Client: The target is a DUF5063 domain-containing protein from Chitinophagaceae, with this sequence: MSKIIATNEFTSFIDAARKYCSFVETYEAETPRTFILLSQNHLLSLYNLGNCMILMEEKSDKKFDVKLDELEFQKSLHFIADRLWDYRYYWYVFDPTAKKKDTDIVYGDLYEDLGAIYKYLKQSLLLYGLKSSDAKQNAVWDFKWNFDTHWSGHCANAICAIHYFLQKGR

The starting minibinder is: GRFYDPIQSLYYNRGREILSAAELATTEREKRAVRKDYDEAERDTRRILPADVADALLNGIRALI

Modelled complex:
Amino acid sequence: MSKIIATNEFTSFIDAARKYCSFVETYEAETPRTFILLSQNHLLSLYNLGNCMILMEEKSDKKFDVKLDELEFQKSLHFIADRLWDYRYYWYVFDPTAKKKDTDIVYGDLYEDLGAIYKYLKQSLLLYGLKSSDAKQNAVWDFKWNFDTHWSGHCANAICAIHYFLQKGR
Amino acid sequence: GRFYDPIQSLYYNRGREILSAAELATTEREKRAVRKDYDEAERDTRRILPADVADALLNGIRALI
């Protein structure tokens, strides 16, 4: 049996996830520049703590139907868009370490990055908030799995894009 | 390399993320879920983008594996 749920690494990550989701839901930034600066600080914490988590080998086979409230989710996404203004699109290569020379240049979108991270974290936080220990076990597994497979790339790309957005605005 | 506009990039990134996740899937349940996610992403890509664009995008992704 893993003690990962009680570790400082997991507890710190959960705290950071709650802070990020609350920030997205409620923070009134004075300027788009302030919003992306604070976003970057949250993303740096999430990325560091996400790397410190350990993937549990097993999740419960019990299923829990936890869904984001669609109206509240769309409000949070509109909130992000309103605060970003023109700080949206940037160029990148999806995998700059690929061995094949045929690497394509794509747009990243800071709106999509922040929104995807919010969606994954919020859904896992709702699952973690259920009274069932099986639900908490599944949420802990989901936090690390979703970091590794889905949003860590969004996070890294967003941090990098924000760096250049802030540098140009000095 | 190819240049993708923002809409094409959204679907390209979605497909690439799912294929990257496939390298981490270890159980049969995880592997089936990843494959289902990819099939859905491919279907959405072909539905939203013009056929020739969708074919080029999906073939480009498949060439990376």

Consultant: All structures and outcomes here are computer predictions, and none has been confirmed by experiment.

Client: The first step is Gly1Asn + Ser9Phe in the binder. What happens?

Consultant: Gly1 only grazes target residues 102 to 104, while Ser9, in the first helix, rests against the target's Val106 and Tyr107 and hydrogen-bonds to the Tyr107 backbone. Predicted affinity falls sharply, and no reliable binding arrangement emerges. Phenylalanine lacks serine's hydroxyl and may be too bulky here, though the two substitutions cannot be separated.

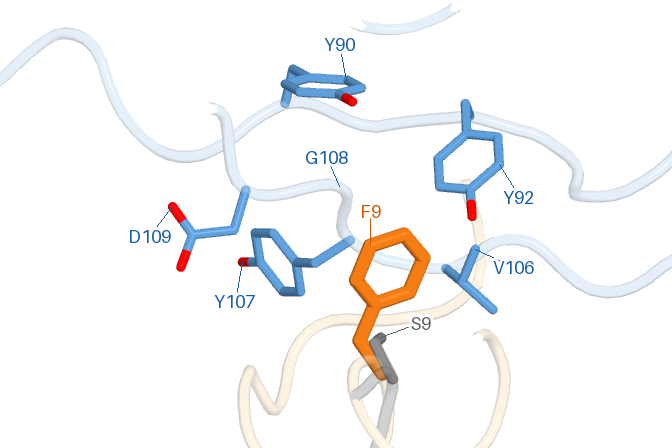
Ser9Phe, overlaid on the earlier pose near target Val106 and Tyr107, with the old side chain gray, the new one orange and target residues blue. Throughout, dashed lines are the polar contacts of just the one model drawn; some don't hold up in repeat predictions, and the text doesn't count them.

Client: What about Pro6Leu + Leu24Gly?

Consultant: In the same helix, Pro6 sits against the target's Tyr89 and Tyr107, and Leu24 against its Asp148. The variant is expected to be a much weaker binder, with an uncertain placement. Losing proline's rigid ring or leucine's side chain could each be responsible.

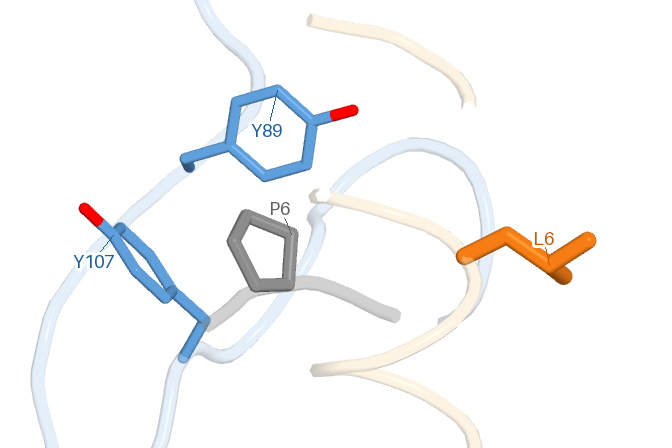
Pro6Leu, overlaid on the earlier pose beside target Tyr89 and Tyr107.

Client: And Pro6Ile alone?

Consultant: This isolates the proline between those tyrosines, and the design is predicted to bind more weakly. Isoleucine still touches both, and binder Glu40 gains a salt bridge to target Lys119. However, binder Arg2 loses its hydrogen bonds to target Asp104 and Ile105, and Phe3 leaves target Trp91. Proline probably offers a shape, or a start to the helix, that hydrophobicity alone cannot replace.

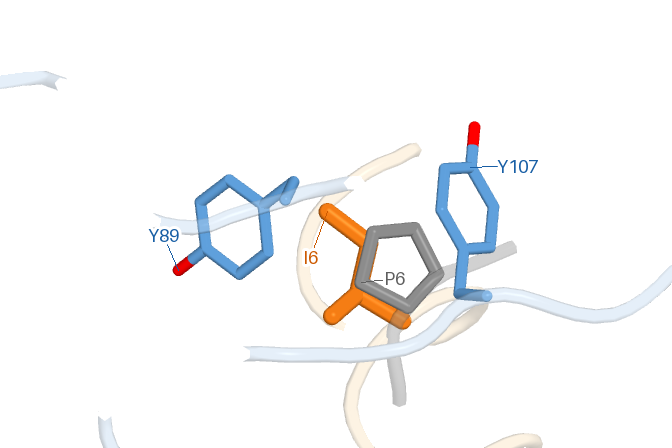
Pro6Ile with target Tyr89 and Tyr107.

Client: How does Ser9Met + Leu64Gln fare?

Consultant: Ser9 bonds to the target's Tyr107 backbone, whereas Leu64, in the third helix, has no lasting target contact. The pair underperforms in silico and cannot be placed with confidence. Even a flexible replacement may crowd serine's site, although glutamine could also disturb the binder's fold.

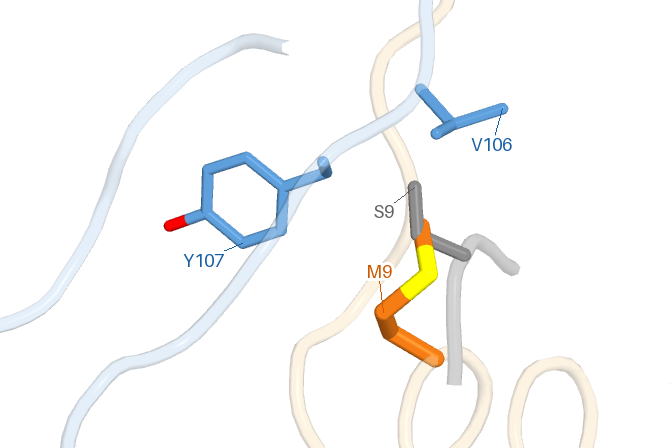
Ser9Met with target Val106 and Tyr107.

Client: What does Phe3Trp + Ala63Pro do?

Consultant: Phe3, in the opening loop, lies against the target's Trp91 and Tyr107, and Ala63 makes no regular contact. Predicted affinity is about unchanged. Tryptophan keeps Trp91 and trades Tyr107 for Ile105, suggesting room for either aromatic, while Pro63 stays off the interface. The working design is still the starting sequence.

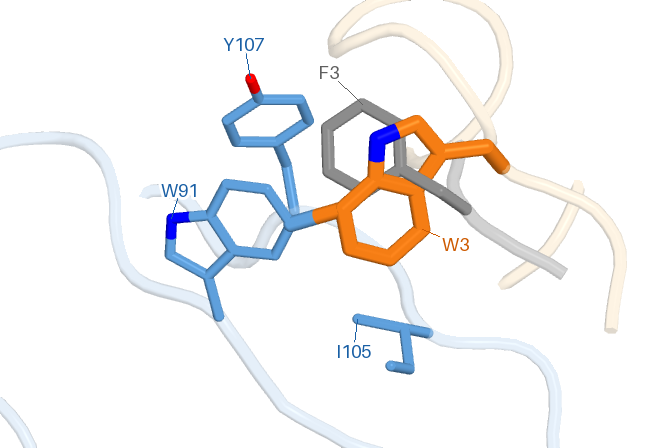
Phe3Trp with target Trp91, Ile105 and Tyr107.

Client: What about Arg2Tyr + Ser9Glu?

Consultant: Arg2 uses its backbone to hydrogen-bond with target Asp104 and Ile105, and Ser9 bonds to target Tyr107. This variant is predicted to bind far more weakly, with no dependable pose. Tyrosine could in principle make the same backbone bonds, so I suspect the longer, charged glutamate more.

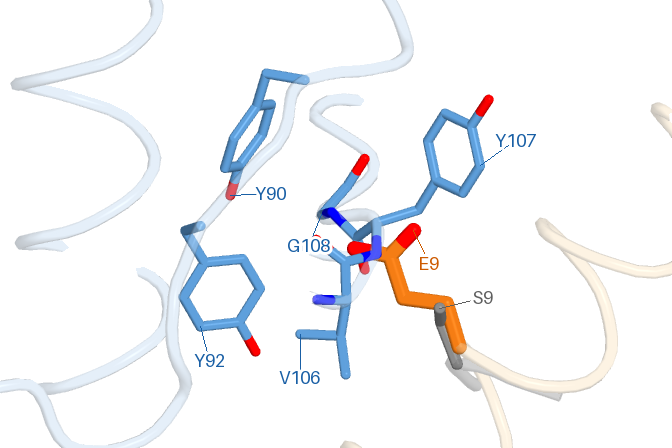
Ser9Glu, overlaid on the earlier pose near target Tyr92, Val106 and Tyr107.

Client: And Pro6Val + Leu64Tyr?

Consultant: Pro6 meets the target's Tyr89 and Tyr107, while Leu64 is outside the interface. Predicted affinity falls, and the docking becomes uncertain. Valine is close to proline in size, so the ring itself may matter, but Tyr64 could contribute too.

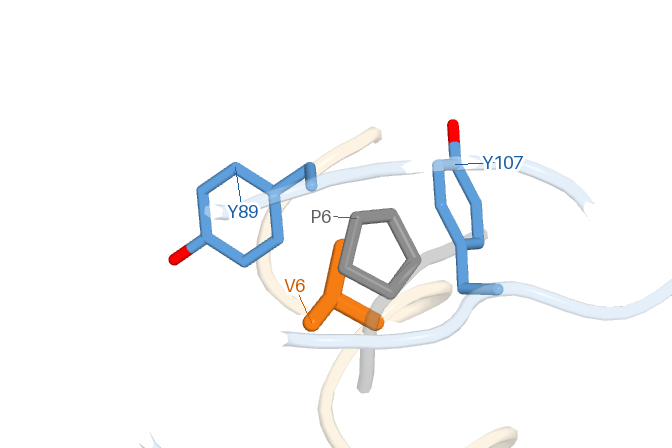
Pro6Val with target Tyr89 and Tyr107.

Client: What comes of Asn13Phe + Ala21Leu?

Consultant: Both lie in the first helix. Asn13 hydrogen-bonds to the target's Tyr92 and the Tyr107 backbone, and Ala21 touches its Thr149. The variant underperforms badly in silico, without a trustworthy pose. Phenylalanine cannot make asparagine's side-chain bonds, and both replacements add bulk that may not fit.

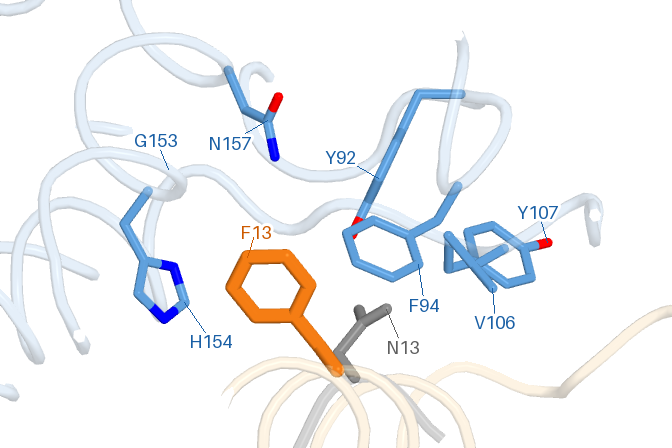
Asn13Phe with target Tyr92, Phe94, Tyr107 and His154.

Client: How about Pro6Gln + Arg29Met?

Consultant: Pro6 rests on the two target tyrosines, and Arg29, in the second helix, only brushes target residues 59 to 61. A weaker binder is expected. Gln6 touches both tyrosines and hydrogen-bonds to Tyr89, while Met29 reaches target Lys59 and Trp141. Binder Arg2 swaps its earlier bonds for one to target Tyr107, and Phe3 leaves target Trp91. The new contacts may simply fail to make up for the proline.

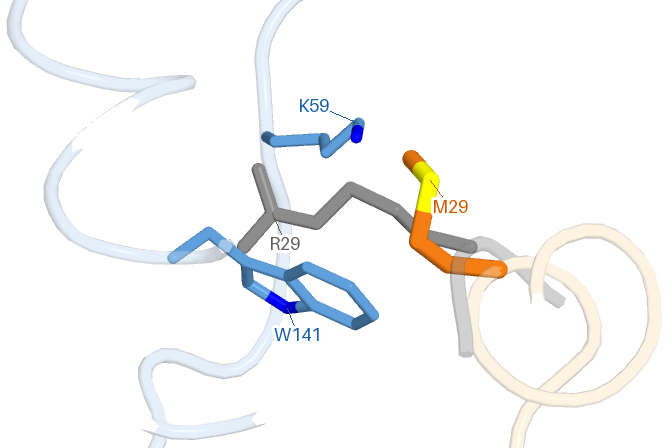
Arg29Met with target Lys59 and Trp141, the old binder overlaid on the new pose.

Client: What does Asp5Thr do?

Consultant: Asp5, just before the first helix, barely reaches target Tyr107. Predicted affinity rises, so this becomes the working design. The contacts do not explain it: threonine is equally peripheral, and binder Arg2 and Phe3 lose their hold on target Asp104, Ile105 and Trp91. Those contacts therefore look dispensable. Removing a negative charge might help.

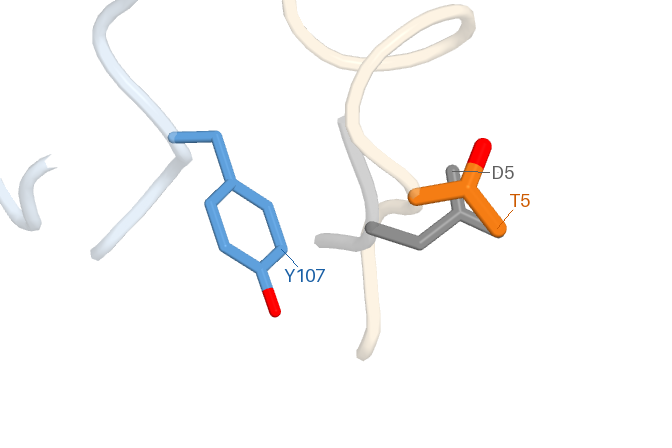
Asp5Thr beside target Tyr107.

Client: From there, what about Asn13Phe + Ala21Val?

Consultant: Asn13 now touches and hydrogen-bonds to target Tyr92, and Ala21 still meets Thr149. Predicted affinity drops steeply. Phe13 contacts the target's Tyr92, Phe94, Gly153 and His154, and Val21 adds Trp145. But the bond to Tyr92 is gone, and binder Glu17 loses both Phe94 and its bond to His154. The added bulk seems to displace useful polar contacts, though neither substitution is isolated.

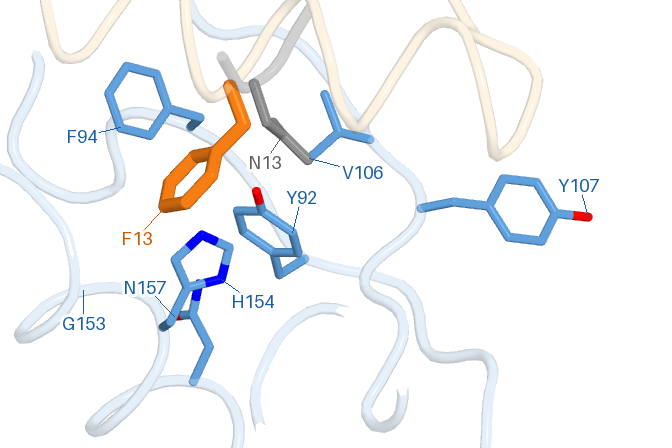
Asn13Phe among target Tyr92, Phe94, Gly153 and His154.

Client: And Leu10Ile + Glu17Lys?

Consultant: Leu10 leans on target Glu112, while Glu17 lies along Phe94 and hydrogen-bonds to His154. The pair performs about the same in silico and is not carried forward. Isoleucine keeps Glu112, and lysine keeps both of glutamate's partners while adding target His150. Reach and hydrogen bonding may matter more than charge at position 17.

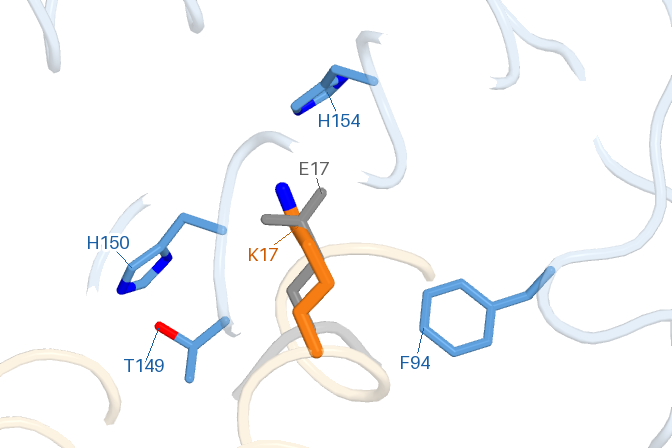
Glu17Lys with target Phe94, His150 and His154.

Client: What about Glu17Asp + Ala25Ser?

Consultant: Glu17 spans the target's Phe94 and His154, and Ala25, in a loop, skims Trp145. This is expected to be a far weaker binder. Aspartate keeps the His154 bond but loses Phe94, and serine remains marginal. Binder Arg29 and Asp37 also lose target Trp141 and His150, respectively. Since lysine was tolerated, the shorter side chain at 17 is a plausible cause.

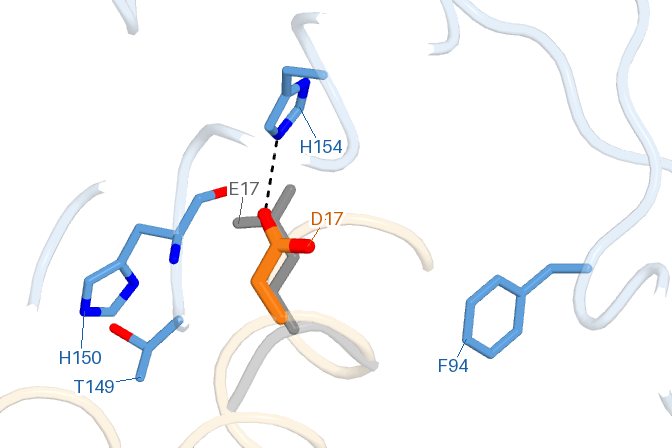
Glu17Asp with target Phe94, His150 and His154.

Client: What does Ser9Glu do by itself?

Consultant: In the working design, Ser9 touches target Tyr107 and bonds to its backbone. Predicted affinity falls a long way, and no convincing pose remains. This substitution is thus enough on its own. Together with the phenylalanine and methionine variants, it suggests a tight site suited to a small hydrogen-bonding residue.

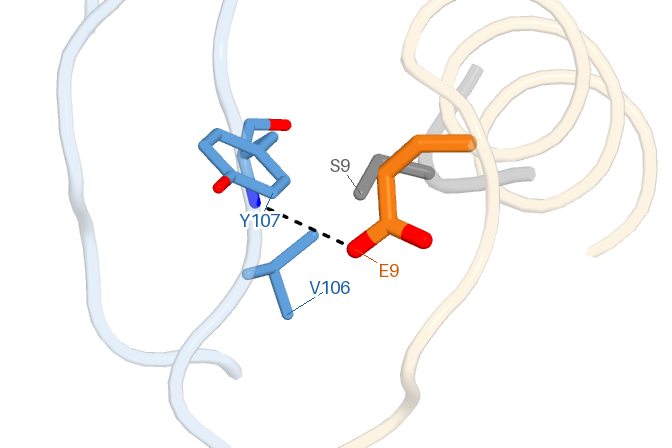
Ser9Glu with target Val106 and Tyr107.

Client: How does Arg29Lys + Glu30Met fare?

Consultant: In the second helix, Arg29 now hydrogen-bonds to target Asn138 and touches Trp141, while Glu30 lies against Trp141 and Trp145. The variant is predicted to bind more tightly and becomes the working design. Lys29 keeps Trp141 and forms a salt bridge with target Glu58. Met30 covers both tryptophans, which probably suit a nonpolar chain better than a carboxylate, and binder Leu24 also reaches Trp145. Either substitution could supply the gain.

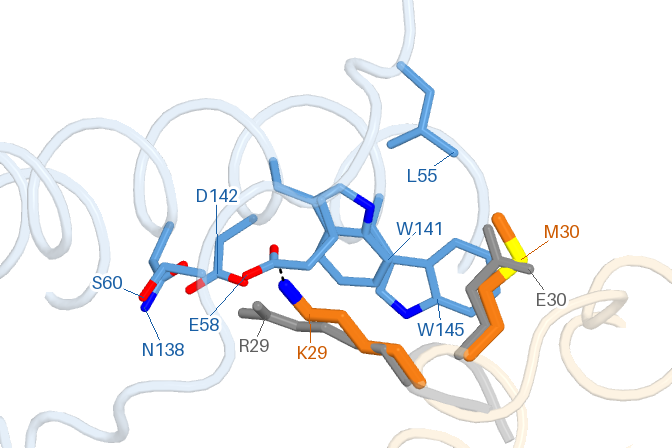
Arg29Lys + Glu30Met with target Glu58, Asn138, Trp141 and Trp145.

Client: And Leu10Asn + Arg43Val?

Consultant: Leu10 sits against target Glu112, and Arg43, in the second helix, has no consistent partner. The pair outperforms in silico, and both substitutions join the working design. Asn10 keeps Glu112, and Val43 stays clear of the target. Binder Asn13 regains its bond to the Tyr107 backbone, and Arg14 bonds to target Tyr120 and His150, though Leu24 leaves Trp145. A polar residue may suit the acidic neighbor and let the helix settle, but an indirect effect of Val43 is also possible.

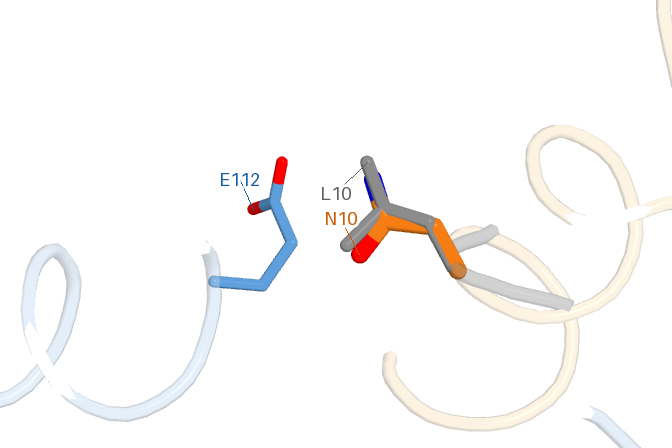
Leu10Asn beside target Glu112.

Client: What about Tyr12Glu + Asp37Asn?

Consultant: Tyr12 rests on target Val106, while Asp37 hardly touches Tyr120. The design is expected to bind more weakly. Glu12 barely reaches Val106, Asn37 has no stable contact, and binder Tyr4 loses target Asp104. Replacing a ring with a charge beside the nonpolar valine is the likelier cause.

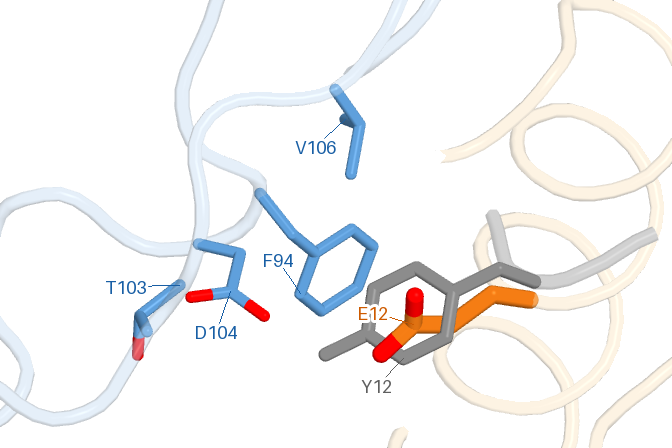
Tyr12Glu with target Phe94, Asp104 and Val106.

Client: And Pro6Arg + Ala33Glu?

Consultant: Pro6 contacts the target's Tyr89 and Tyr107, and Ala33, in the second helix, its Trp145. The variant underperforms in silico. Arginine keeps both tyrosines, while Glu33 shifts to Trp141. Despite some regained contacts elsewhere, binder Asn10 leaves target Glu112 and Arg14 no longer lies against His150. Losing the proline or putting a charge beside the tryptophans could each explain it.

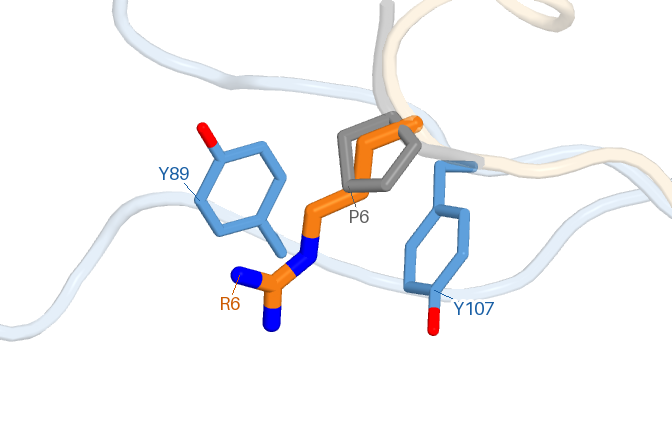
Pro6Arg with target Tyr89 and Tyr107.

Client: Which design is best overall?

Consultant: The one carrying Asp5Thr + Leu10Asn + Arg29Lys + Glu30Met + Arg43Val. It is predicted to bind far more tightly than the start, with a confidently modelled interface. Its sequence is: GRFYTPIQSNYYNRGREILSAAELATTEKMKRAVRKDYDEAEVDTRRILPADVADALLNGIRALI

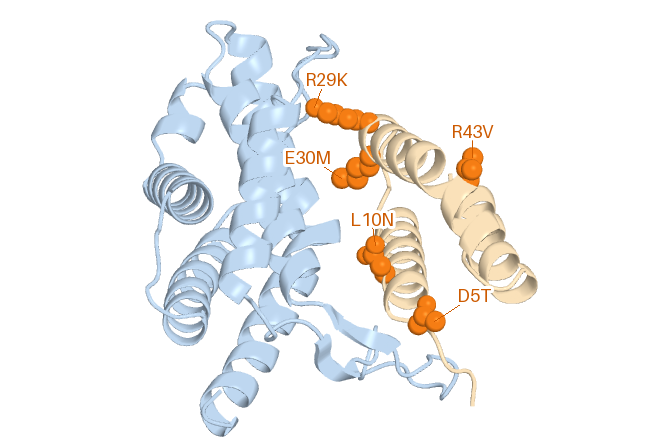
The whole final complex, with the target pale blue, the binder pale orange and the side chains that differ from the start as orange spheres.

Client: So what does this target want from a binder?

Consultant: The predictions favor a closely fitted first helix. That means proline at binder position 6 against target Tyr89 and Tyr107, and small polar Ser9 and Asn13 bonding to the Tyr107 backbone. An aromatic at 12 covers target Val106, and a long polar side chain at 17 reaches both Phe94 and His154. Binder Arg14 bonds to target Tyr120 and His150, while Ala21 sits against Thr149.

In the second helix, they favor lysine at 29 near target Glu58, with nonpolar Met30 and Ala33 on the Trp141 and Trp145 patch. Threonine at 5 helps for unclear reasons, and asparagine at 10 is favored as part of a pair with Val43.

The clearest things to avoid are replacing Pro6 and enlarging Ser9. Paired substitutions also argue against bulk at 13 and 21, a shorter chain at 17, and glutamate at 12 or 33.